# Shaping a nanobody against ribosomal protein bS6

Our starting design is a nanobody that lays its three CDR loops across the β-sheet of its target, the small ribosomal subunit protein bS6. Every structure and every verdict on binding here comes from computation rather than experiment.

The target sequence: MRHYEVMVILDPDLEERAVSPLIETFLAVVRNGGGKVEKVDTWGRRRLSYEINKKPEGIYSVIDINATPDVVKELDRQLNLNESVLRTKVLRPETH

The starting nanobody: QVQLVESGGGLVQAGGSLKVSCAASGRSVDDLTMAWFRQAPGKEREFVSGIQWEGLTEYADSVKGRFTISRDNTKNTVSLQMDSLKPEDTAVYYCAASTRFYRTISSPSLYSYWGQGTQVTVSS

Here is the predicted structure of the unmutated complex.
């Protein structure tokens, strides 16, 4: 089990009410793989420096989890398959 | 551990341009929150600009429209292009880094890694 921060950029055309249910589907991937979700922090819309899929902004959410590398790999795979997910980034914060 | 080395400082006339760069080692700049701070003699260190993954950038109001922060993953550097320089921009410019994402990145307390600084002097 290791701590990961996962940043997700979602399609800005999503209705506000659709954001949390979508995120919950990805949290289920973590929990079903035996991981633990520590925090979900949705920042809201932010302007992108470049367009992604012709979109000049995205909805940012940061998810703190404790999971195995295999669970994180599966989460990243599922995120990359979803058409409402523009980008993902997985960080391992300072380990100490 | 992350190590940061600034370069590119110098003397420039008001209205001129200068680019400062920060070379990171130990971790990809793509995996860091990075920022520039500056400090003039007798003043506190102040936020100039910062960048997080996927082009999330912030600028202090005093530099918006004149300064541009950018990232080069090939060189593992973050750079600050400074245009329309004013004497008030004279300072030592410090590069800082954190291994986490933040909603706002302007507080110096967020950063665990700091460079030694590079002097920028703008003459009238």
């Amino acid at each position: 089990m290791r701590h990961y921060e996962v940043m997700v950029i979602l399609d800005p055309d999503l209705e506000e009410r659709a954001v949390s249910p979508l995120i919950e589907t990805f949290l289920a991937v973590v929990r079903n793989g035996g991981g633990k979700v520590e925090k979900v922090d949705t920042w809201g819309r932010r302007r992108l420096s470049y367009e992604i899929n012709k979109k000049p902004e995205g909805i940012y959410s940061v998810i703190d989890i404790n999971a195995t590398p295999d669970v994180v790999k599966e989460l990243d795979r599922q995120l990359n398959l979803n058409e409402s997910v523009l980008r993902t980034k997985v960080l391992r914060p300072e380990t100490h | 551990q992350v190590q940061l080395v600034e370069s590119g400082g110098g003397l420039v006339q008001a209205g001129g341009s200068l680019k400062v760069s920060c070379a990171a080692s130990g971790r990809s700049v793509d995996d860091l929150t990075m920022a520039w701070f500056r400090q003039a003699p007798g003043k506190e260190r102040e936020f100039v600009s910062g960048i997080q993954w996927e082009g999330l950038t912030e600028y202090a109001d005093s530099v918006k429209g004149r300064f541009t922060i950018s990232r080069d993953n090939t060189k593992n550097t973050v750079s600050l292009q400074m245009d329309s320089l004013k004497p008030e921009d004279t300072a030592v410019y410090y590069c800082a880094a954190s291994t986490r994402f933040y909603r706002t990145i302007s507080s110096p307390s967020l950063y665990s890694y700091w460079g030694q600084g590079t002097q920028v002097t703008v003459s009238s």

Numbering runs sequentially along each chain, with no antibody scheme. In CDR1, Asp30 and Asp31 form salt bridges with the target's Lys89. In CDR2, Trp53 rests against a target patch that includes Met7, Arg87 and Lys89. CDR3 spans the sheet, from Thr99 on the target's Pro93, through Arg100 and Phe101 at its Glu5, to Arg103 at its Asp41 and Trp43. Each round mutates the best design so far, which we call the baseline.

## Round 1: Y102N

We begin in CDR3, where Tyr102, which only grazes the target's Trp43, becomes asparagine. The variant outperforms the starting design in silico and becomes the baseline.

Asn102 hardly touches Trp43 either, but its neighbours shift. Phe101 gains packing against the target's Glu5 and Val62, and Thr99 moves its hydrogen bond along the target backbone from Glu94 to Pro93. Leu56, meanwhile, leaves the target's Trp43 and Tyr60. Shedding a little-used ring may let CDR3 settle more closely.

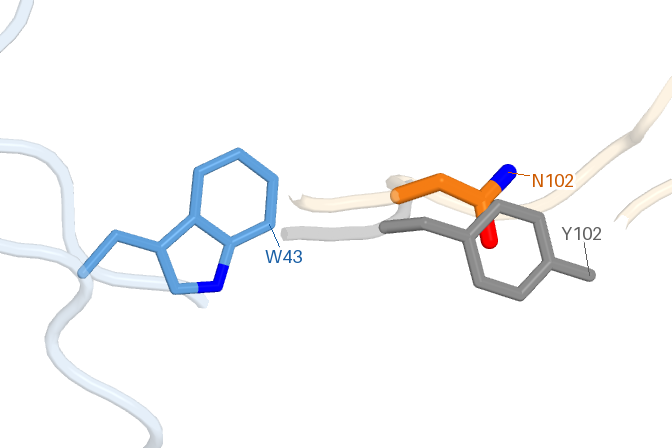
Y102N beside the target's Trp43, with the old side chain gray, the new one orange and the target residue blue. Throughout, dashed lines are the polar contacts of just the one model drawn; the text goes by what most predictions agree on, which may be fewer bonds.

## Round 2: E54R and R103K

Glu54, whose backbone hydrogen-bonds to the target's Ser49, becomes arginine. Lysine replaces Arg103, which pairs with the target's Asp41 and lies against Trp43. The modelled interface deteriorates, and we keep the baseline.

Arg54 reaches the target's Ile9, Tyr50 and Ile52, but brings positive charge close to Arg87. Lys103 stays on Trp43 without the salt bridge. Repulsion, the lost ion pair or both could be responsible.

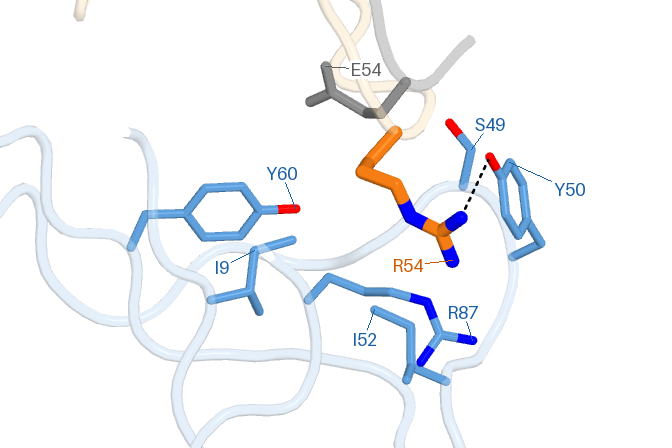
E54R among the target's Ile9, Ser49, Tyr50, Ile52 and Arg87.

## Round 3: F101L

Now consider Phe101, nestled among the target's Glu5, Val6, Met7, Trp43, Val62, Lys89 and Leu91. With leucine here, the design underperforms in silico by a wide margin and is set aside.

Leu101 keeps the backbone hydrogen bond to Glu5 but packs only against Met7, Trp43 and Leu91. Being hydrophobic is apparently not enough: the site seems to need the breadth of a ring.

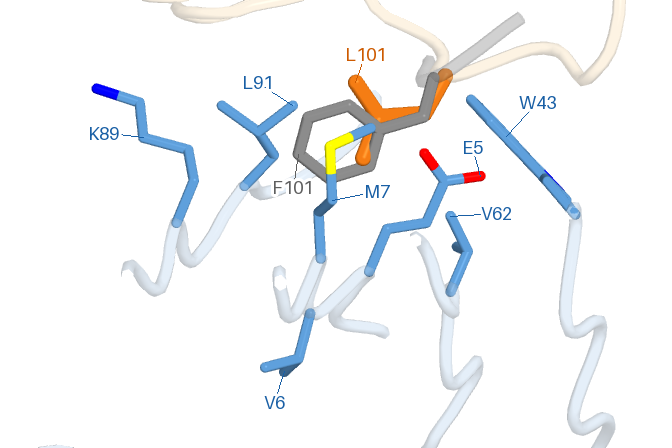
F101L amid the target's Glu5, Val6, Met7, Trp43, Val62, Lys89 and Leu91.

## Round 4: D30I and F101Y

In that same site, Phe101 becomes tyrosine, while isoleucine replaces Asp30, a salt-bridge partner of the target's Lys89. The modelled interface deteriorates sharply, and neither mutation stays.

This nanobody cannot be placed reliably, so we have no contacts to read. A hydroxyl may sit poorly in a largely nonpolar site, and isoleucine cannot pair with lysine, but we cannot separate these effects.

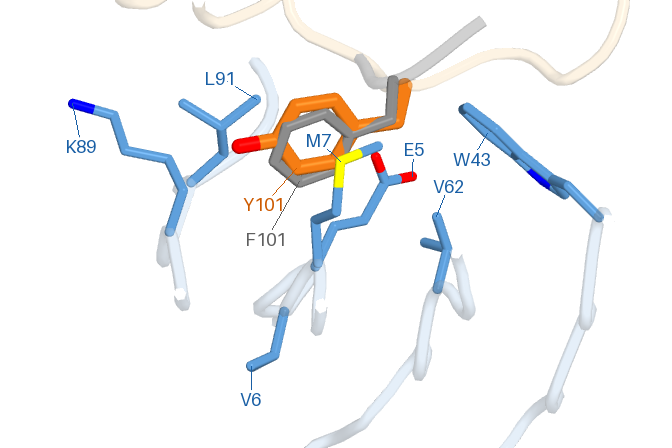
F101Y with the target's Met7, Trp43, Val62, Lys89 and Leu91.

## Round 5: R103G

Glycine removes the Arg103 side chain, which bridges to the target's Asp41 and leans on Trp43. In silico, the result underperforms the baseline, so arginine remains.

The hydrogen bond from this residue's backbone to the target's Arg46 survives, but both side-chain contacts vanish. As in round 2, a setback accompanies the loss of the Asp41 bridge, suggesting that arginine's charge and reach are useful here.

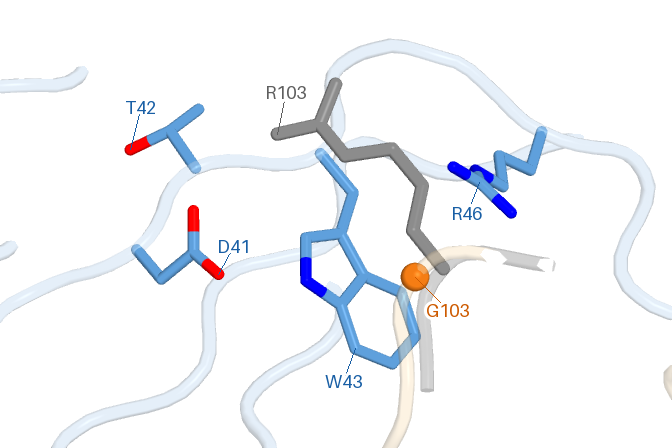
R103G near the target's Asp41, Thr42, Trp43 and Arg46.

## Round 6: G55R

In CDR2, arginine replaces Gly55, which just brushes the target's Ser49. The modelled interface deteriorates, and we retain glycine.

Arg55 does add contacts, packing against the target's Leu48, Tyr50 and Ile52 while its backbone hydrogen-bonds with Ser49. Yet, like Arg54 earlier, it approaches the target's Arg87. Repulsion, perhaps with the loss of glycine's flexibility, may outweigh the extra packing.

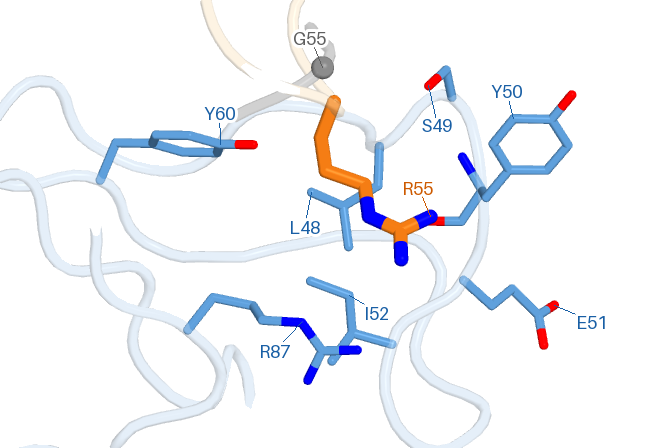
G55R, with the old binder laid onto the new pose, near the target's Leu48, Ser49, Tyr50, Ile52 and Arg87.

## Round 7: R27A

Over in CDR1, Arg27 hydrogen-bonds to the backbone of the target's Arg92, and this mutation trims it to alanine. The variant outperforms the baseline in silico, so R27A joins Y102N.

Ala27 makes no lasting contact with the target, and the contacts do not explain the gain. Possibly a long, flexible, positive side chain costs more here than its hydrogen bond repays.

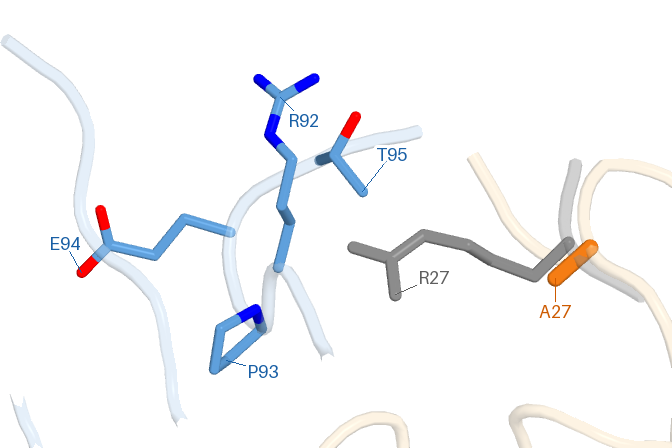
R27A alongside the target's Arg92, Pro93, Glu94 and Thr95.

## Round 8: T99M and F101E

Thr99, which packs against the target's Pro93 and hydrogen-bonds to its backbone, becomes methionine. Phe101, seated among the target's Met7, Trp43 and Leu91, becomes glutamate. This pair underperforms severely in silico and is discarded.

No dependable pose emerges. Putting a carboxylate in a nonpolar site near the target's Glu5 is probably costly, though methionine, which lacks threonine's hydroxyl, may contribute too.

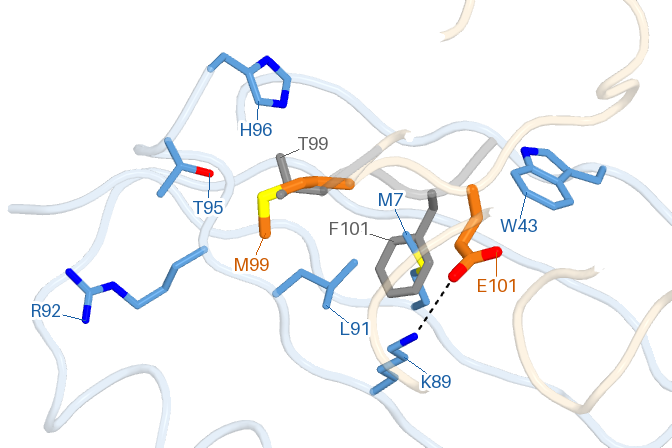
F101E and T99M with the target's Met7, Trp43, Lys89, Leu91 and Arg92.

## Round 9: T99S

Here Thr99 alone changes, to serine, removing just a methyl group from the residue that holds the target's Pro93. The modelled interface deteriorates steeply, and threonine stays.

Ser99 only skims the target's Leu91 and Pro93, and the hydrogen bond is gone even though a hydroxyl remains. Phe101 also loses touch with the target's Val6, and new contacts from CDR1 and CDR2 do not compensate. The methyl probably both packs and holds the hydroxyl in position.

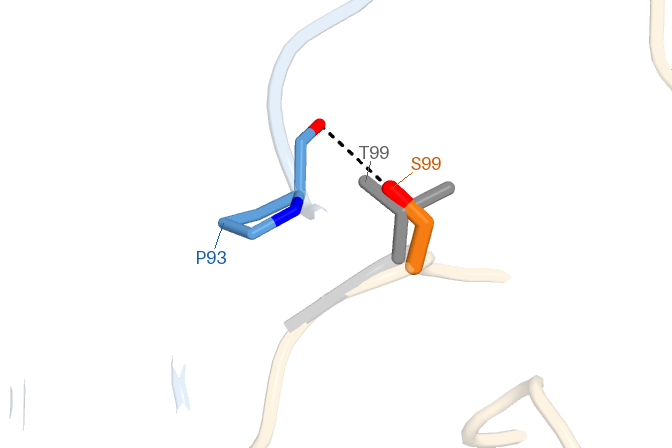
T99S next to the target's Pro93.

## Round 10: E54D and Y113T

Glu54, with its backbone hydrogen bond to the target's Ser49, shortens to aspartate. Tyr113, which by now has no stable target contact, becomes threonine. The modelled interface improves, and both mutations enter the baseline.

Asp54 keeps the hydrogen bond and also packs against Ser49, while Thr113 stays clear of the target. Elsewhere, Thr99 regains its bond to the target's Glu94 backbone, and Trp53 leaves the target's Met7. The shorter acid may fit this loop more snugly, but neither mutation can claim the credit alone.

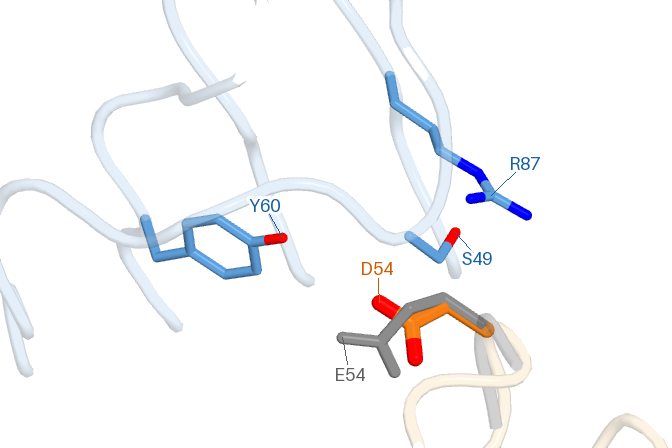
E54D with the target's Ser49, Tyr60 and Arg87.

## Round 11: W53Y and L56Q

Tyrosine replaces Trp53, which lies on the target's Arg87 and Lys89, and glutamine replaces Leu56, which touches its Ser49. In silico, the design greatly underperforms the baseline, and we drop it.

Tyr53 hydrogen-bonds to the target's Glu5 and packs against Lys89 and Leu91, while Gln56 hydrogen-bonds to the target's Arg46, Tyr60 and Arg47 backbone. But look at Phe101: it picks up Tyr60 and loses its packing with Glu5, Val6 and Lys89. The new polar contacts may come at the price of unseating that ring, through either mutation.

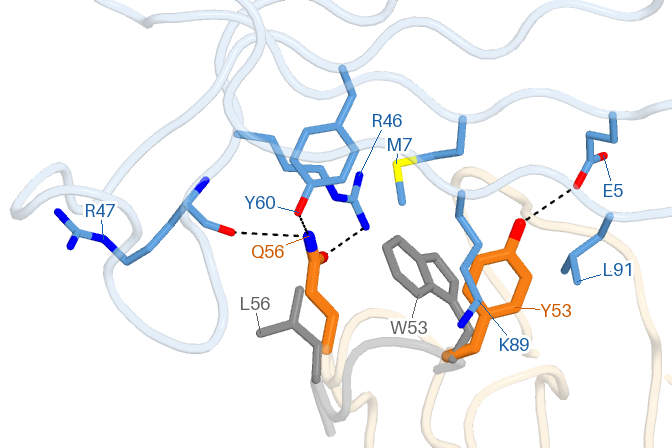
W53Y and L56Q among the target's Glu5, Arg46, Arg47, Tyr60, Lys89 and Leu91.

## Round 12: L56F

Leu56, resting against the target's Ser49, now becomes phenylalanine. The modelled interface deteriorates heavily, leaving the baseline as it is.

Phe56 lies against the target's Arg46 instead, while Trp53 regains the target's Met7 and Asp54 hydrogen-bonds to its Tyr60. A bulky ring may push CDR2 out of position, although these contacts hardly account for so large an effect.

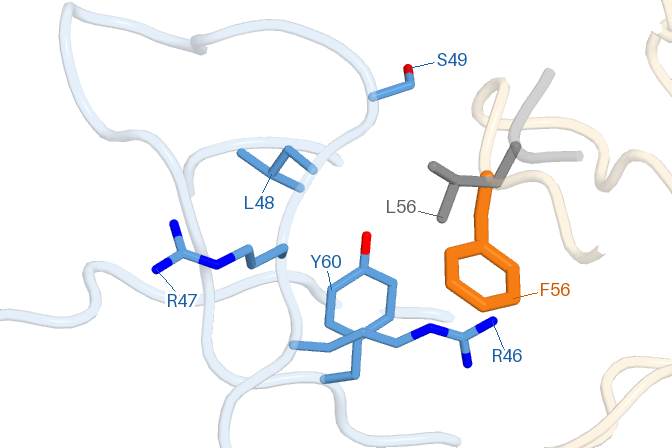
L56F near the target's Arg46, Ser49 and Tyr60.

## Round 13: S107R

Ser107, a CDR3 residue with no persistent target contact, becomes arginine. The variant performs about level with the baseline in silico and is not adopted.

Arg107 finds no partner either. The position presumably lies too far from the target for the added size and charge to matter.

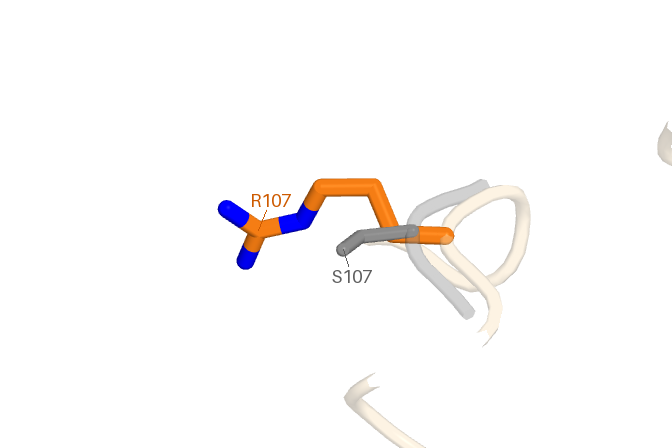
S107R, with no target residue close enough to be drawn.

## Round 14: T113A

Alanine replaces Thr113, which also sits off the interface. The modelled interface is essentially unchanged, and we continue with threonine.

Ala113 likewise makes no regular contact. Threonine itself therefore seems dispensable, though we still cannot say whether removing tyrosine helps in round 10.

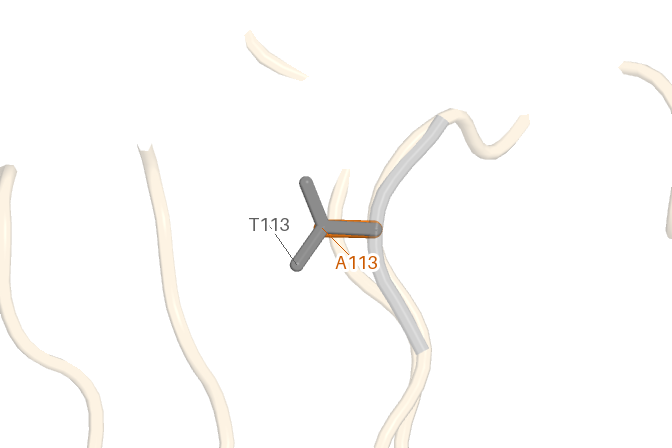
T113A, with no target residue near enough to appear.

## Round 15: L56I

Leu56, on the target's Ser49, changes to its isomer isoleucine. The two designs are roughly tied in silico, so leucine stays.

Ile56 preserves the Ser49 packing, and the nanobody's Gln1 gains a backbone hydrogen bond to the target's Glu94, without evident benefit. At this size, branching appears to matter little.

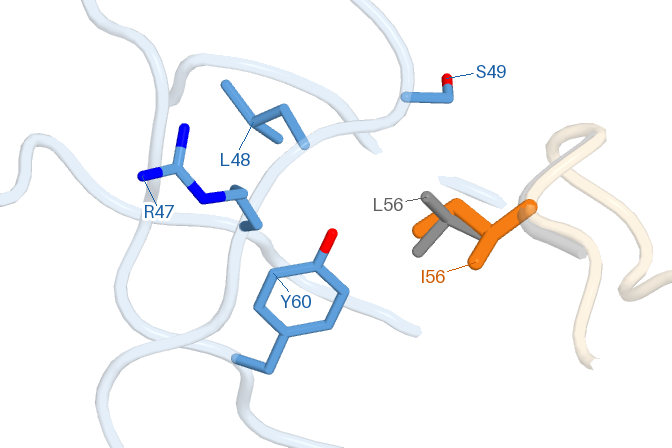
L56I beside the target's Arg47, Leu48, Ser49 and Tyr60.

## Round 16: W53D and R100K

Trp53, covering the target's Arg87 and Lys89, becomes aspartate. Lysine replaces Arg100, which packs against the target's Glu5 and Pro93 and forms a salt bridge with Glu5. We see a large deterioration in the modelled interface and keep neither mutation.

Despite its complementary charge, Asp53 scarcely reaches Arg87 or Lys89. Lys100 retains the packing but loses the bridge. Both the missing aromatic surface and the missing ion pair are plausible causes.

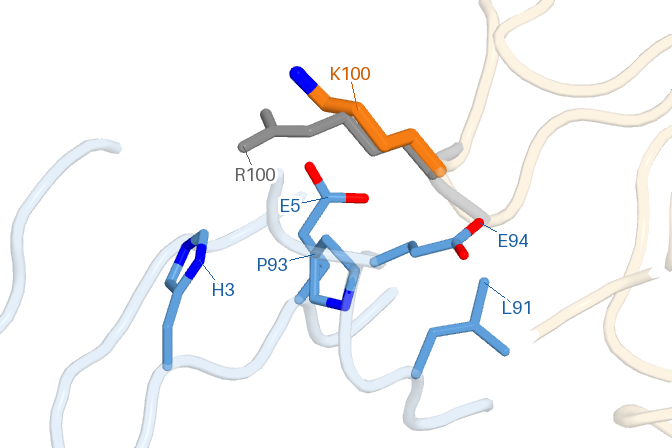
R100K with the target's His3, Glu5, Leu91, Pro93 and Glu94.

## Round 17: L56S

Leu56, still against the target's Ser49, becomes the small, polar serine. The modelled interface holds about steady, and the baseline stands.

Ser56 makes only glancing contact with Ser49, so leucine's packing seems to contribute little. Taken with isoleucine and phenylalanine, this suggests that the position tolerates shrinking more readily than added bulk.

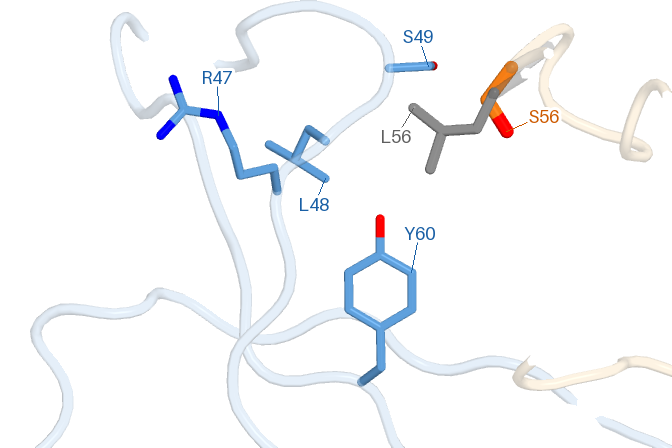
L56S beside the target's Arg47, Leu48, Ser49 and Tyr60.

## Round 18: R100I

Isoleucine replaces Arg100, which pairs with the target's Glu5 and lies along Pro93. The variant underperforms drastically in silico and is rejected.

Ile100 still touches both residues but cannot form the salt bridge, and Asp30 loses its backbone hydrogen bond to the target's Lys89. Since lysine also keeps the packing without the bridge, arginine's pairing with Glu5 is probably what counts.

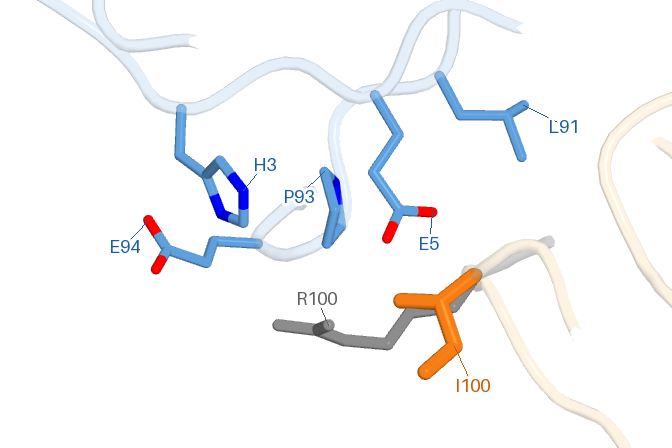
R100I with the target's His3, Glu5, Leu91, Pro93 and Glu94.

## R27A, E54D, Y102N and Y113T together

The best design overall is the baseline set in round 10. It far outperforms the starting nanobody in silico, and its interface is predicted with confidence.

The final sequence: QVQLVESGGGLVQAGGSLKVSCAASGASVDDLTMAWFRQAPGKEREFVSGIQWDGLTEYADSVKGRFTISRDNTKNTVSLQMDSLKPEDTAVYYCAASTRFNRTISSPSLYSTWGQGTQVTVSS

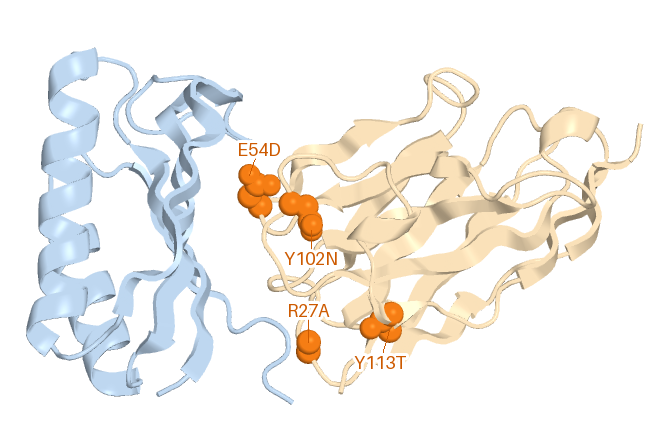
The whole final complex, with the target pale blue, the binder pale orange and the side chains that differ from the start as orange spheres.

So what does bS6 want from a binder? Above all, the predictions favor a well-seated CDR3. That means phenylalanine at 101, filling the site around the target's Met7, Trp43, Val62 and Leu91, and threonine at 99, against its Pro93. It also means arginines at 100 and 103, paired with the target's Glu5 and Asp41. Lysine reproduces neither bridge in these models.

Around that core, the favored design keeps Asp31 paired with the target's Lys89, Trp53 across its Arg87 and Lys89, and Asp54 beside its Ser49, although none of these is tested in isolation. The predictions prefer alanine to arginine at binder position 27, and asparagine to tyrosine at 102. They accept leucine, isoleucine or serine at 56, and allow some latitude at 107 and 113.

They disfavor shrinking the side chains at 99 or 101, giving up either arginine's salt bridge, placing a bulky ring at 56, and bringing positive charge from CDR2 toward the target's Arg87. Polar replacements at 101 also look risky, though we see them only alongside other mutations. On this surface, predicted binding seems to depend more on preserving the fit of CDR3 than on adding contacts around it.